The target is a DUF4440 domain-containing protein: MRDEALPRFANDAFYRAFRDRDQAAMARLWSLRQPLLCAHPGARPLYERAAVLESWANILGSPNCPRLEYRIERVLHCGELVLITCYEWSRAQPDGMLLATNGFMLEAGEYRMTIHQAGPVRALVLSGDTGGGERVH

The starting binder is a nanobody, numbered sequentially like the target: EVQLVESGGGLVQTGDSLRLSCAASGSSFSFDITAWFRQAPGKQRELVARVFSDDLTKYADFAKVRFTISRDTAKQTVYLQMSSLRPEDTAVYYCAVAYKGTSYWGQGTQVTVSS

Co-folded model of the target and the binder:
Amino acid sequence: MRDEALPRFANDAFYRAFRDRDQAAMARLWSLRQPLLCAHPGARPLYERAAVLESWANILGSPNCPRLEYRIERVLHCGELVLITCYEWSRAQPDGMLLATNGFMLEAGEYRMTIHQAGPVRALVLSGDTGGGERVH
Amino acid sequence: EVQLVESGGGLVQTGDSLRLSCAASGSSFSFDITAWFRQAPGKQRELVARVFSDDLTKYADFAKVRFTISRDTAKQTVYLQMSSLRPEDTAVYYCAVAYKGTSYWGQGTQVTVSS
Repeated sequence: MRDEALPRFANDAFYRAFRDRDQAAMARLWSLRQPLLCAHPGARPLYERAAVLESWANILGSPNCPRLEYRIERVLHCGELVLITCYEWSRAQPDGMLLATNGFMLEAGEYRMTIHQAGPVRALVLSGDTGGGERVH
Repeated sequence: EVQLVESGGGLVQTGDSLRLSCAASGSSFSFDITAWFRQAPGKQRELVARVFSDDLTKYADFAKVRFTISRDTAKQTVYLQMSSLRPEDTAVYYCAVAYKGTSYWGQGTQVTVSS
């Protein structure tokens, strides 16, 4: 099945796990296969599942874990890999917008995350609709 | 595992209302995300509405005025109330949930709106 609904829904589940600080859900969202790519803002990339999950455990367990909102910018089909670009921001720091690239592959009937890379991008003025339904907080 | 069963679809006329139901089994607790999608003939499946466990909702632009997503957590059921139906709403409607990092999808229910 090649429709965009499945990977878009997996992308929503990723941001929900982030917002809920749900380490178990985050671990299940990430692919069981390697290599992976996880590059948090300003950090070196991680390629091994154990390191990726440890990085998320640290972020989600931190009192400084951001409460992100997000908006899908584009869905790209690169063969079996689906890339979803998302703007991410926090109401506490609206000028600190990030652009994330989230990659997903079909794995035993489920789209699993294989790529997350996020970094700073110049802030954009977003419509009120983006604040209404795509929050991660 | 979670199983989802949609019901309430059928043939209706332009201007009618219809309520879709999605009953979930295999879980007695709240889902992280509950959503309705639809797929019209020859088109990709698209979001209609979703609700997070904290009731934060999002609607597609075509649904914002005419459709309402709701939940009955005691019955483990999610609803889509559709009003002022139009021929372009003709589609298979799918229920979906996310639970603990896993997505589950129903088989879909057909809604056909005649002119």

However plausible they seem, the structures and binding effects that follow are computed predictions, and none has been measured.

Problem: What is the verdict on the binder substitutions F52->L and A96->G?

Solution: Strongly detrimental to predicted binding. In the starting design, F52 in CDR2 rests against target R16, and A96 in CDR3 against target F9. Both substitutions remove packing surface, which may be why the mutant finds no reliable placement. The starting design remains the incumbent, our best so far.

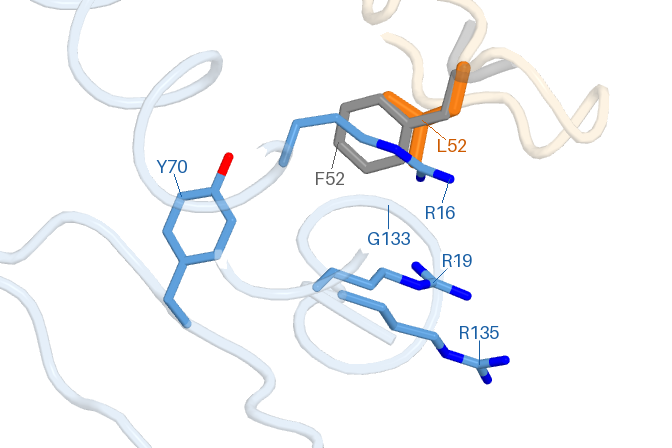
F52->L overlaid on the earlier pose, with the old side chain in gray, the new one in orange, and target residues including R16, R19 and Y70 in blue. Only one of the repeated predictions is pictured each time, with dashes for its possible hydrogen bonds; the text follows the consensus of the predictions, so the two can differ.

Problem: What is the net effect of giving the incumbent S28->T and V97->Q?

Solution: A gain in predicted binding, and both substitutions are carried forward. Position 28 in CDR1 makes no lasting target contact before or after, and position 97 in CDR3 only grazes target F9 either way. Elsewhere, binder R50 gains packing against target D12, the G101 backbone gains a hydrogen bond to target R112, and S103 gains one to target E110, while K100 stops packing against target R28. The benefit may be indirect, through the way the loops sit.

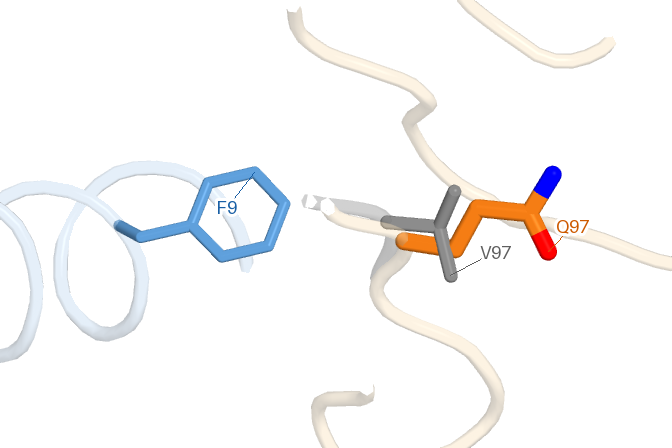
V97->Q beside target F9.

Problem: Is the mutant with R50->P and L56->V worse at binding than the incumbent?

Solution: Yes, it is predicted to be far worse. In the incumbent's CDR2, R50 forms a salt bridge with target D12 and L56 leans on target H137. The mutant cannot be placed with confidence. Proline removes the positive charge and may distort the strand, though the shorter valine could also contribute.

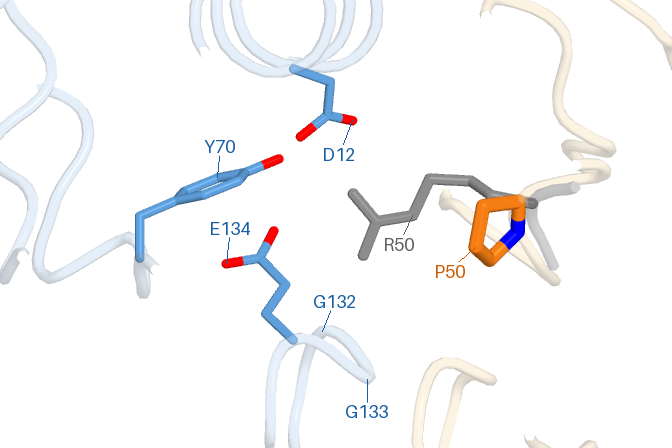
R50->P overlaid on the earlier pose, near target D12, Y70 and E134.

Problem: How should we judge A35->L together with Y59->S?

Solution: As highly detrimental in the model. A35 in CDR1 sits against target F9, whereas Y59 in CDR2 only brushes target G132 and G133. No convincing complex emerges. Leucine may crowd a space suited to a methyl group, or losing the tyrosine may unsettle the nanobody itself.

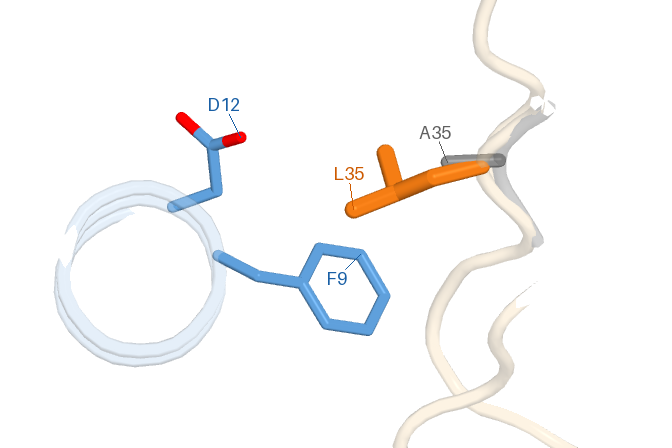
A35->L overlaid on the earlier pose, with target F9 and D12.

Problem: What happens to binding when the incumbent takes L56->S and Q97->W?

Solution: A large loss is predicted. Position 56 gives up its packing against target H137, and the small, polar serine only skims target R16. Tryptophan at 97, for all its size, has no more than the marginal contact with target F9 that glutamine has, so it apparently offers nothing in return.

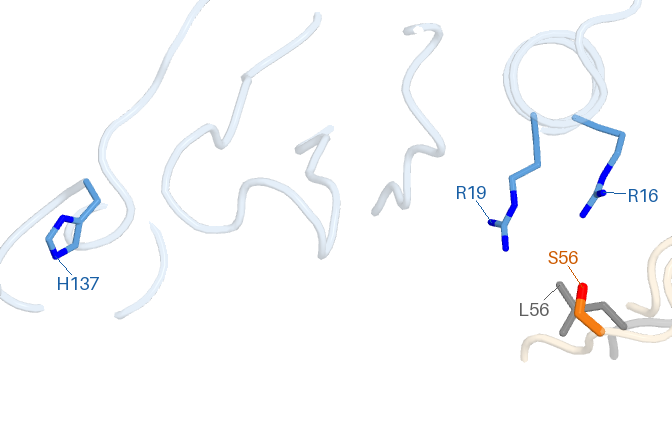
L56->S with target R16, R19 and H137.

Problem: Does the mutant carrying K58->H and G101->N bind less well than the incumbent?

Solution: Yes, much less well, by prediction. K58 in CDR2 packs against and hydrogen-bonds to target H137, while the backbone of G101 in CDR3 bonds to target R112. The mutant's position on the target is uncertain. Histidine lacks lysine's reach and asparagine lacks some of glycine's backbone freedom, and either could matter.

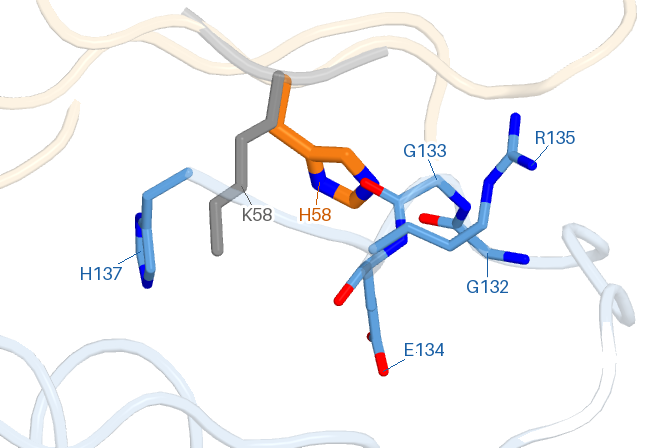
K58->H overlaid on the earlier pose, near target E134, R135 and H137.

Problem: What is the verdict on D54->Q with Q97->E?

Solution: Very harmful to computed binding. D54 in CDR2 normally forms a salt bridge with target R16, which neutral glutamine cannot do. Meanwhile, position 97, at the fringe of target F9, acquires a negative charge. The lost bridge is a plausible cause, but the mutant yields no dependable structure to confirm it.

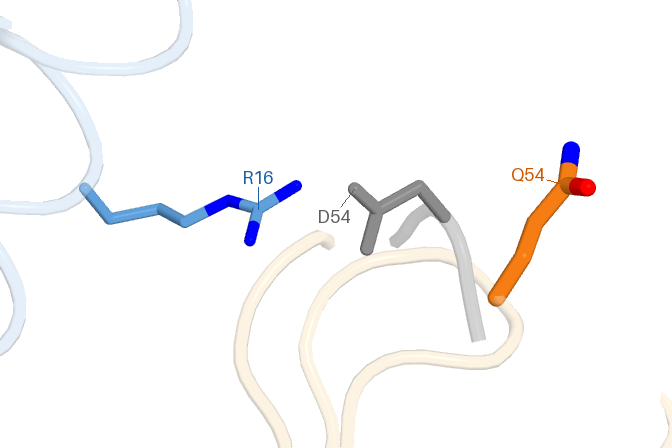
D54->Q overlaid on the earlier pose, beside target R16.

Problem: What is the net effect of S53->N alone?

Solution: A loss in predicted binding. Serine at this CDR2 position hardly reaches target R16 and D20, while the longer asparagine hydrogen-bonds to both. Binder R50 and F52 also gain packing against target E134. These contacts do not explain the loss, a reminder that added hydrogen bonds need not improve a design.

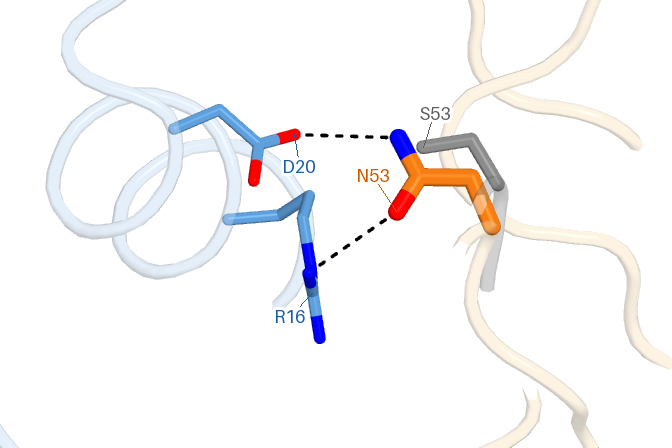
S53->N with target R16 and D20.

Problem: Is the mutant with R50->Y and S103->Y a poorer binder than the incumbent?

Solution: Yes, far poorer as modelled. Y50 still packs against target D12, but a hydrogen bond replaces the salt bridge. In CDR3, S103 touches target F9 and hydrogen-bonds to target E110; Y103 loses that bonding and spreads across target F9, A10, L29, E110 and R112. The nanobody shifts, gaining contact with target L6 through F37 and with target D12 through F52. Its framework residue Q44 loses a bond to the backbone of target R2, and R45 comes off target A5. The extra aromatic packing seems a poor trade for the polar contacts.

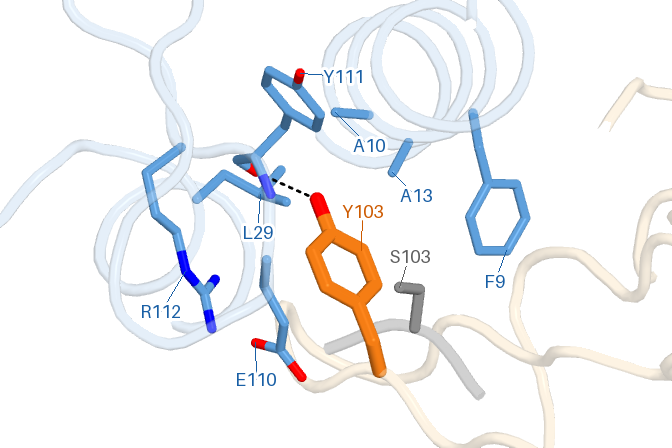
S103->Y among target F9, A10, L29, E110 and R112.

Problem: What is the verdict on the reversion Q97->V?

Solution: Detrimental to predicted binding, so glutamine stays. Either residue only grazes target F9, and direct contacts do not account for the difference. Because binder T28 is retained, this mutant does isolate position 97, suggesting that glutamine contributes to the earlier gain.

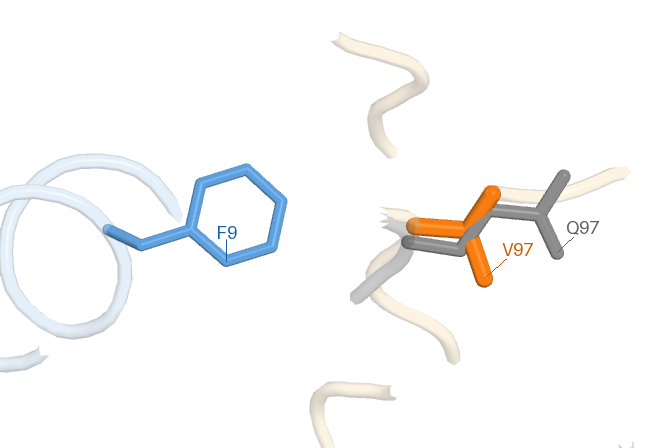
Q97->V beside target F9.

Problem: Where does binding end up after G101->K and S103->N?

Solution: Far lower, the prediction says, and with no settled arrangement on the target. In the incumbent, these CDR3 residues hydrogen-bond to target R112 and E110 respectively, and S103 also meets target F9. Larger side chains may not fit this stretch of loop, and lysine would bring positive charge toward target R112.

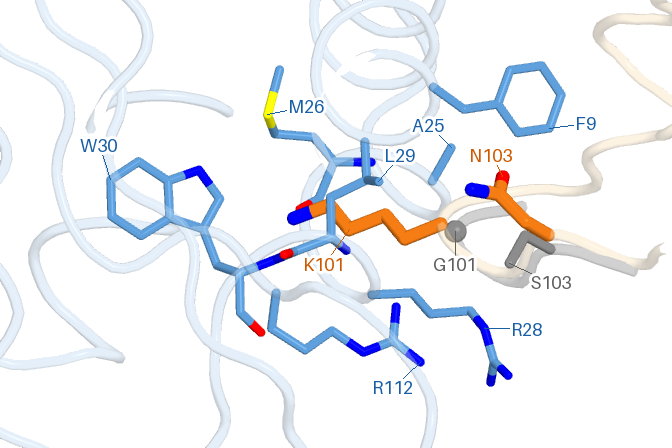
G101->K and S103->N overlaid on the earlier pose, near target F9, R28, L29 and R112.

Problem: Do K100->Y and S103->R leave the mutant worse off than the incumbent?

Solution: Yes, its expected binding is much weaker. K100 in CDR3 forms a salt bridge with target D22 and a backbone hydrogen bond with target R28. Tyrosine cannot keep the bridge, and arginine at 103 puts a long, charged chain where serine fits against target F9. Either may explain why no trustworthy complex forms in the model.

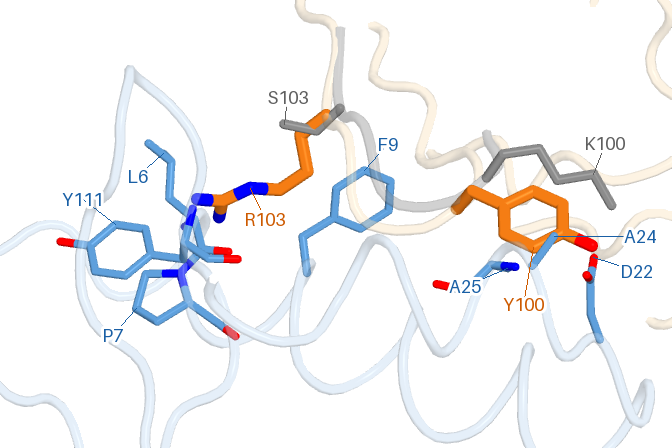
K100->Y and S103->R overlaid on the earlier pose, near target L6, F9 and D22.

Problem: How do we judge I33->K?

Solution: Severely detrimental to predicted binding. I33 in CDR1 nestles against target F9, D12 and R16, along one face of a helix. Lysine replaces a branched hydrophobic group with a flexible chain and brings positive charge near target R16. That mismatch probably explains why the mutant has no clear placement.

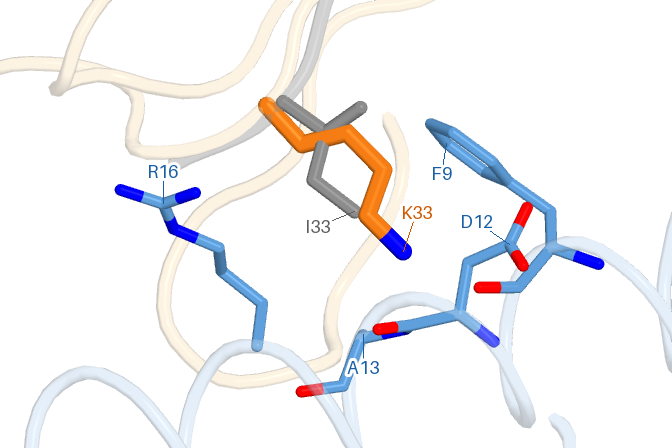
I33->K overlaid on the earlier pose, with target F9, D12, A13 and R16.

Problem: What is the net effect of giving the incumbent T102->R?

Solution: A predicted gain, and this mutant becomes the incumbent. Threonine at this CDR3 position hydrogen-bonds to target R28. Arginine instead lies against R28 and reaches target E110 to form a salt bridge. The backbone bonds of binder G101 to target R112 and of binder S103 to target E110 disappear, as does the packing of S103 against target F9. The new bridge and packing apparently outweigh both these losses and the nearby like charge of target R28.

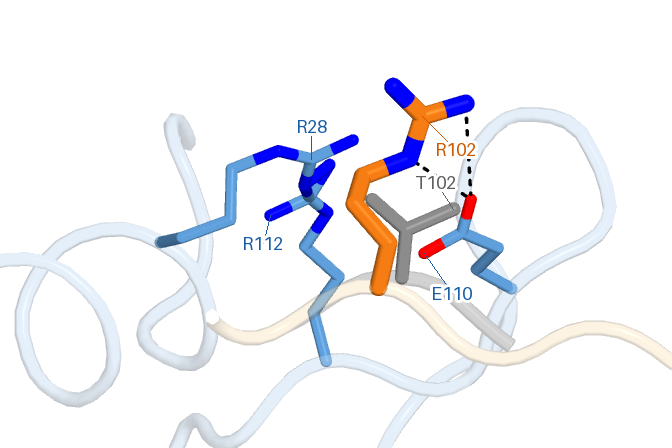
T102->R with target R28, E110 and R112.

Problem: Is the I33->V mutant worse at binding than the incumbent?

Solution: Yes, far worse in the calculation. Valine is hydrophobic and branched like isoleucine and only one carbon smaller, yet the mutant cannot be positioned reliably. Taken with the lysine result, this suggests that packing against target F9, D12 and R16 depends on isoleucine's particular size and shape.

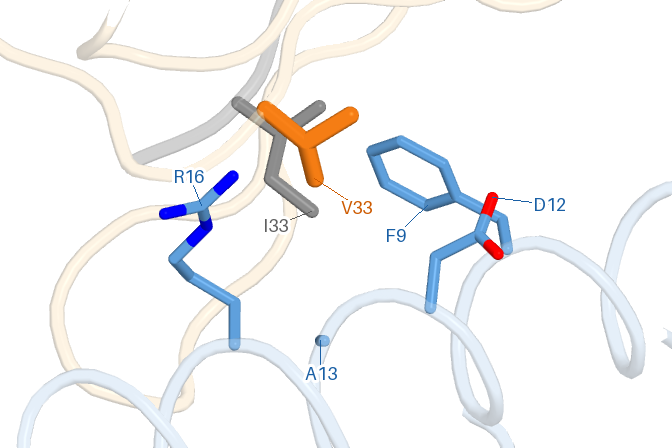
I33->V with target F9, D12, A13 and R16.

Problem: What is the verdict on D32->N combined with R50->Y?

Solution: Strongly unfavorable for modelled binding. D32 in CDR1 lies near the like charges of target D20 and D22, so neutralizing it might ease repulsion. R50, however, now hydrogen-bonds to target Y70 as well as forming its salt bridge with target D12. The mutant has no well-defined binding mode. Losing the arginine is a likely cause, although the pair does not isolate it.

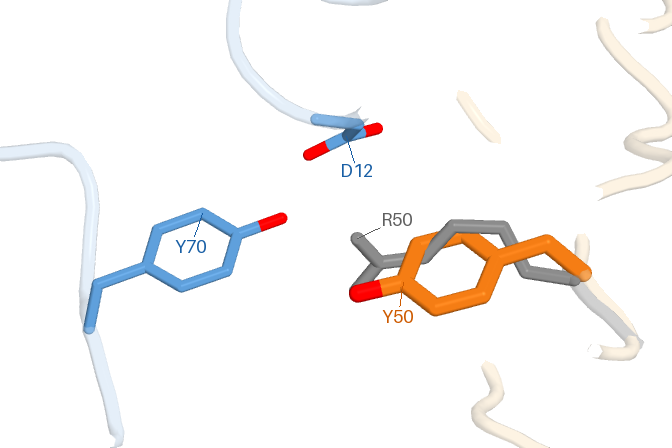
R50->Y overlaid on the earlier pose, with target D12 and Y70.

Problem: What do Q97->V and A98->I do to binding overall?

Solution: They bring a large predicted loss. Position 97 stays at the margin of target F9, while isoleucine at 98 in CDR3 keeps alanine's contact with F9 and adds target A13. Binder K100 regains its backbone bond to target R28, and S103 its packing against target F9. But the salt bridges from K58 to target E69 and from K100 to target D22 vanish, framework W105 leaves target A5, and R102 approaches the like charge of target R112. Extra bulk may disturb the fit, though Q97->V is already known to be unfavorable in an earlier background.

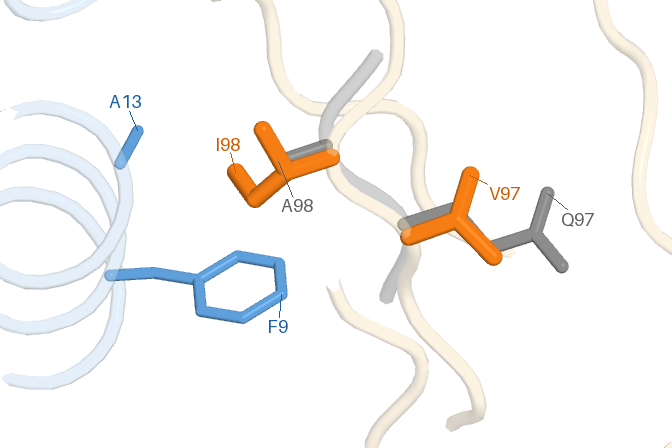
Q97->V and A98->I with target F9 and A13.

Problem: Does the mutant with D32->S and A98->I fall below the incumbent?

Solution: Yes, far below in predicted binding, and its placement is unresolved. Serine removes the negative charge near target D20 and D22, while isoleucine again enlarges a side chain facing target F9. Both mutants containing I98 fare badly, which points to crowding, but neither tests it alone.

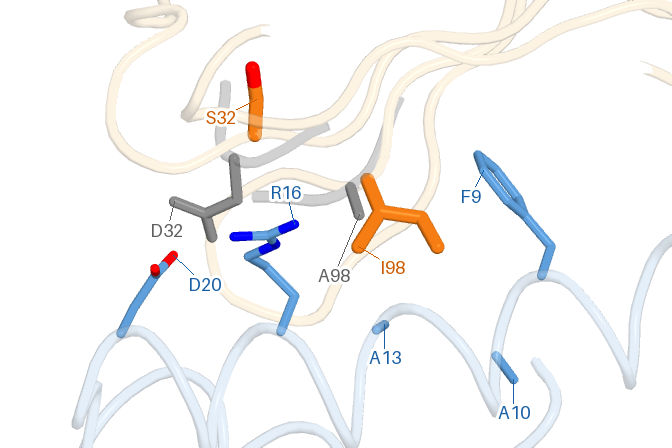
D32->S and A98->I overlaid on the earlier pose, near target F9, A13, R16 and D20.

The best design carries S28->T, V97->Q and T102->R, and is predicted to bind far better than the start, with a confidently modelled interface: EVQLVESGGGLVQTGDSLRLSCAASGSTFSFDITAWFRQAPGKQRELVARVFSDDLTKYADFAKVRFTISRDTAKQTVYLQMSSLRPEDTAVYYCAQAYKGRSYWGQGTQVTVSS

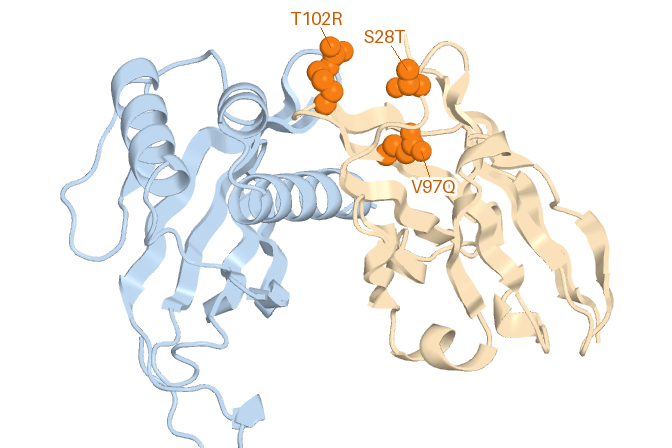
The whole final complex, with the target in pale blue, the binder in pale orange, and side chains that differ from the start as orange spheres.

What, then, does this target want from a binder? The predictions favor a close hydrophobic fit around target F9, supplied by binder I33, the aromatic F37 and W105, and the small A35, A96 and A98. Around that core they favor complementary charges: binder R45 with target D3, R50 with target D12, D54 with target R16 and R19, K58 with target E69, K100 with target D22, and R102 with target E110. Binder F52 and S53 add packing and hydrogen bonding at target R16.

Single substitutions give the clearest support to isoleucine at 33, serine at 53, glutamine at 97 and arginine at 102; the other preferences rest on paired substitutions or modelled contacts. The predictions argue against shortening or charging I33, enlarging the small residues at 35, 98 and 103, and giving up salt bridges for extra packing.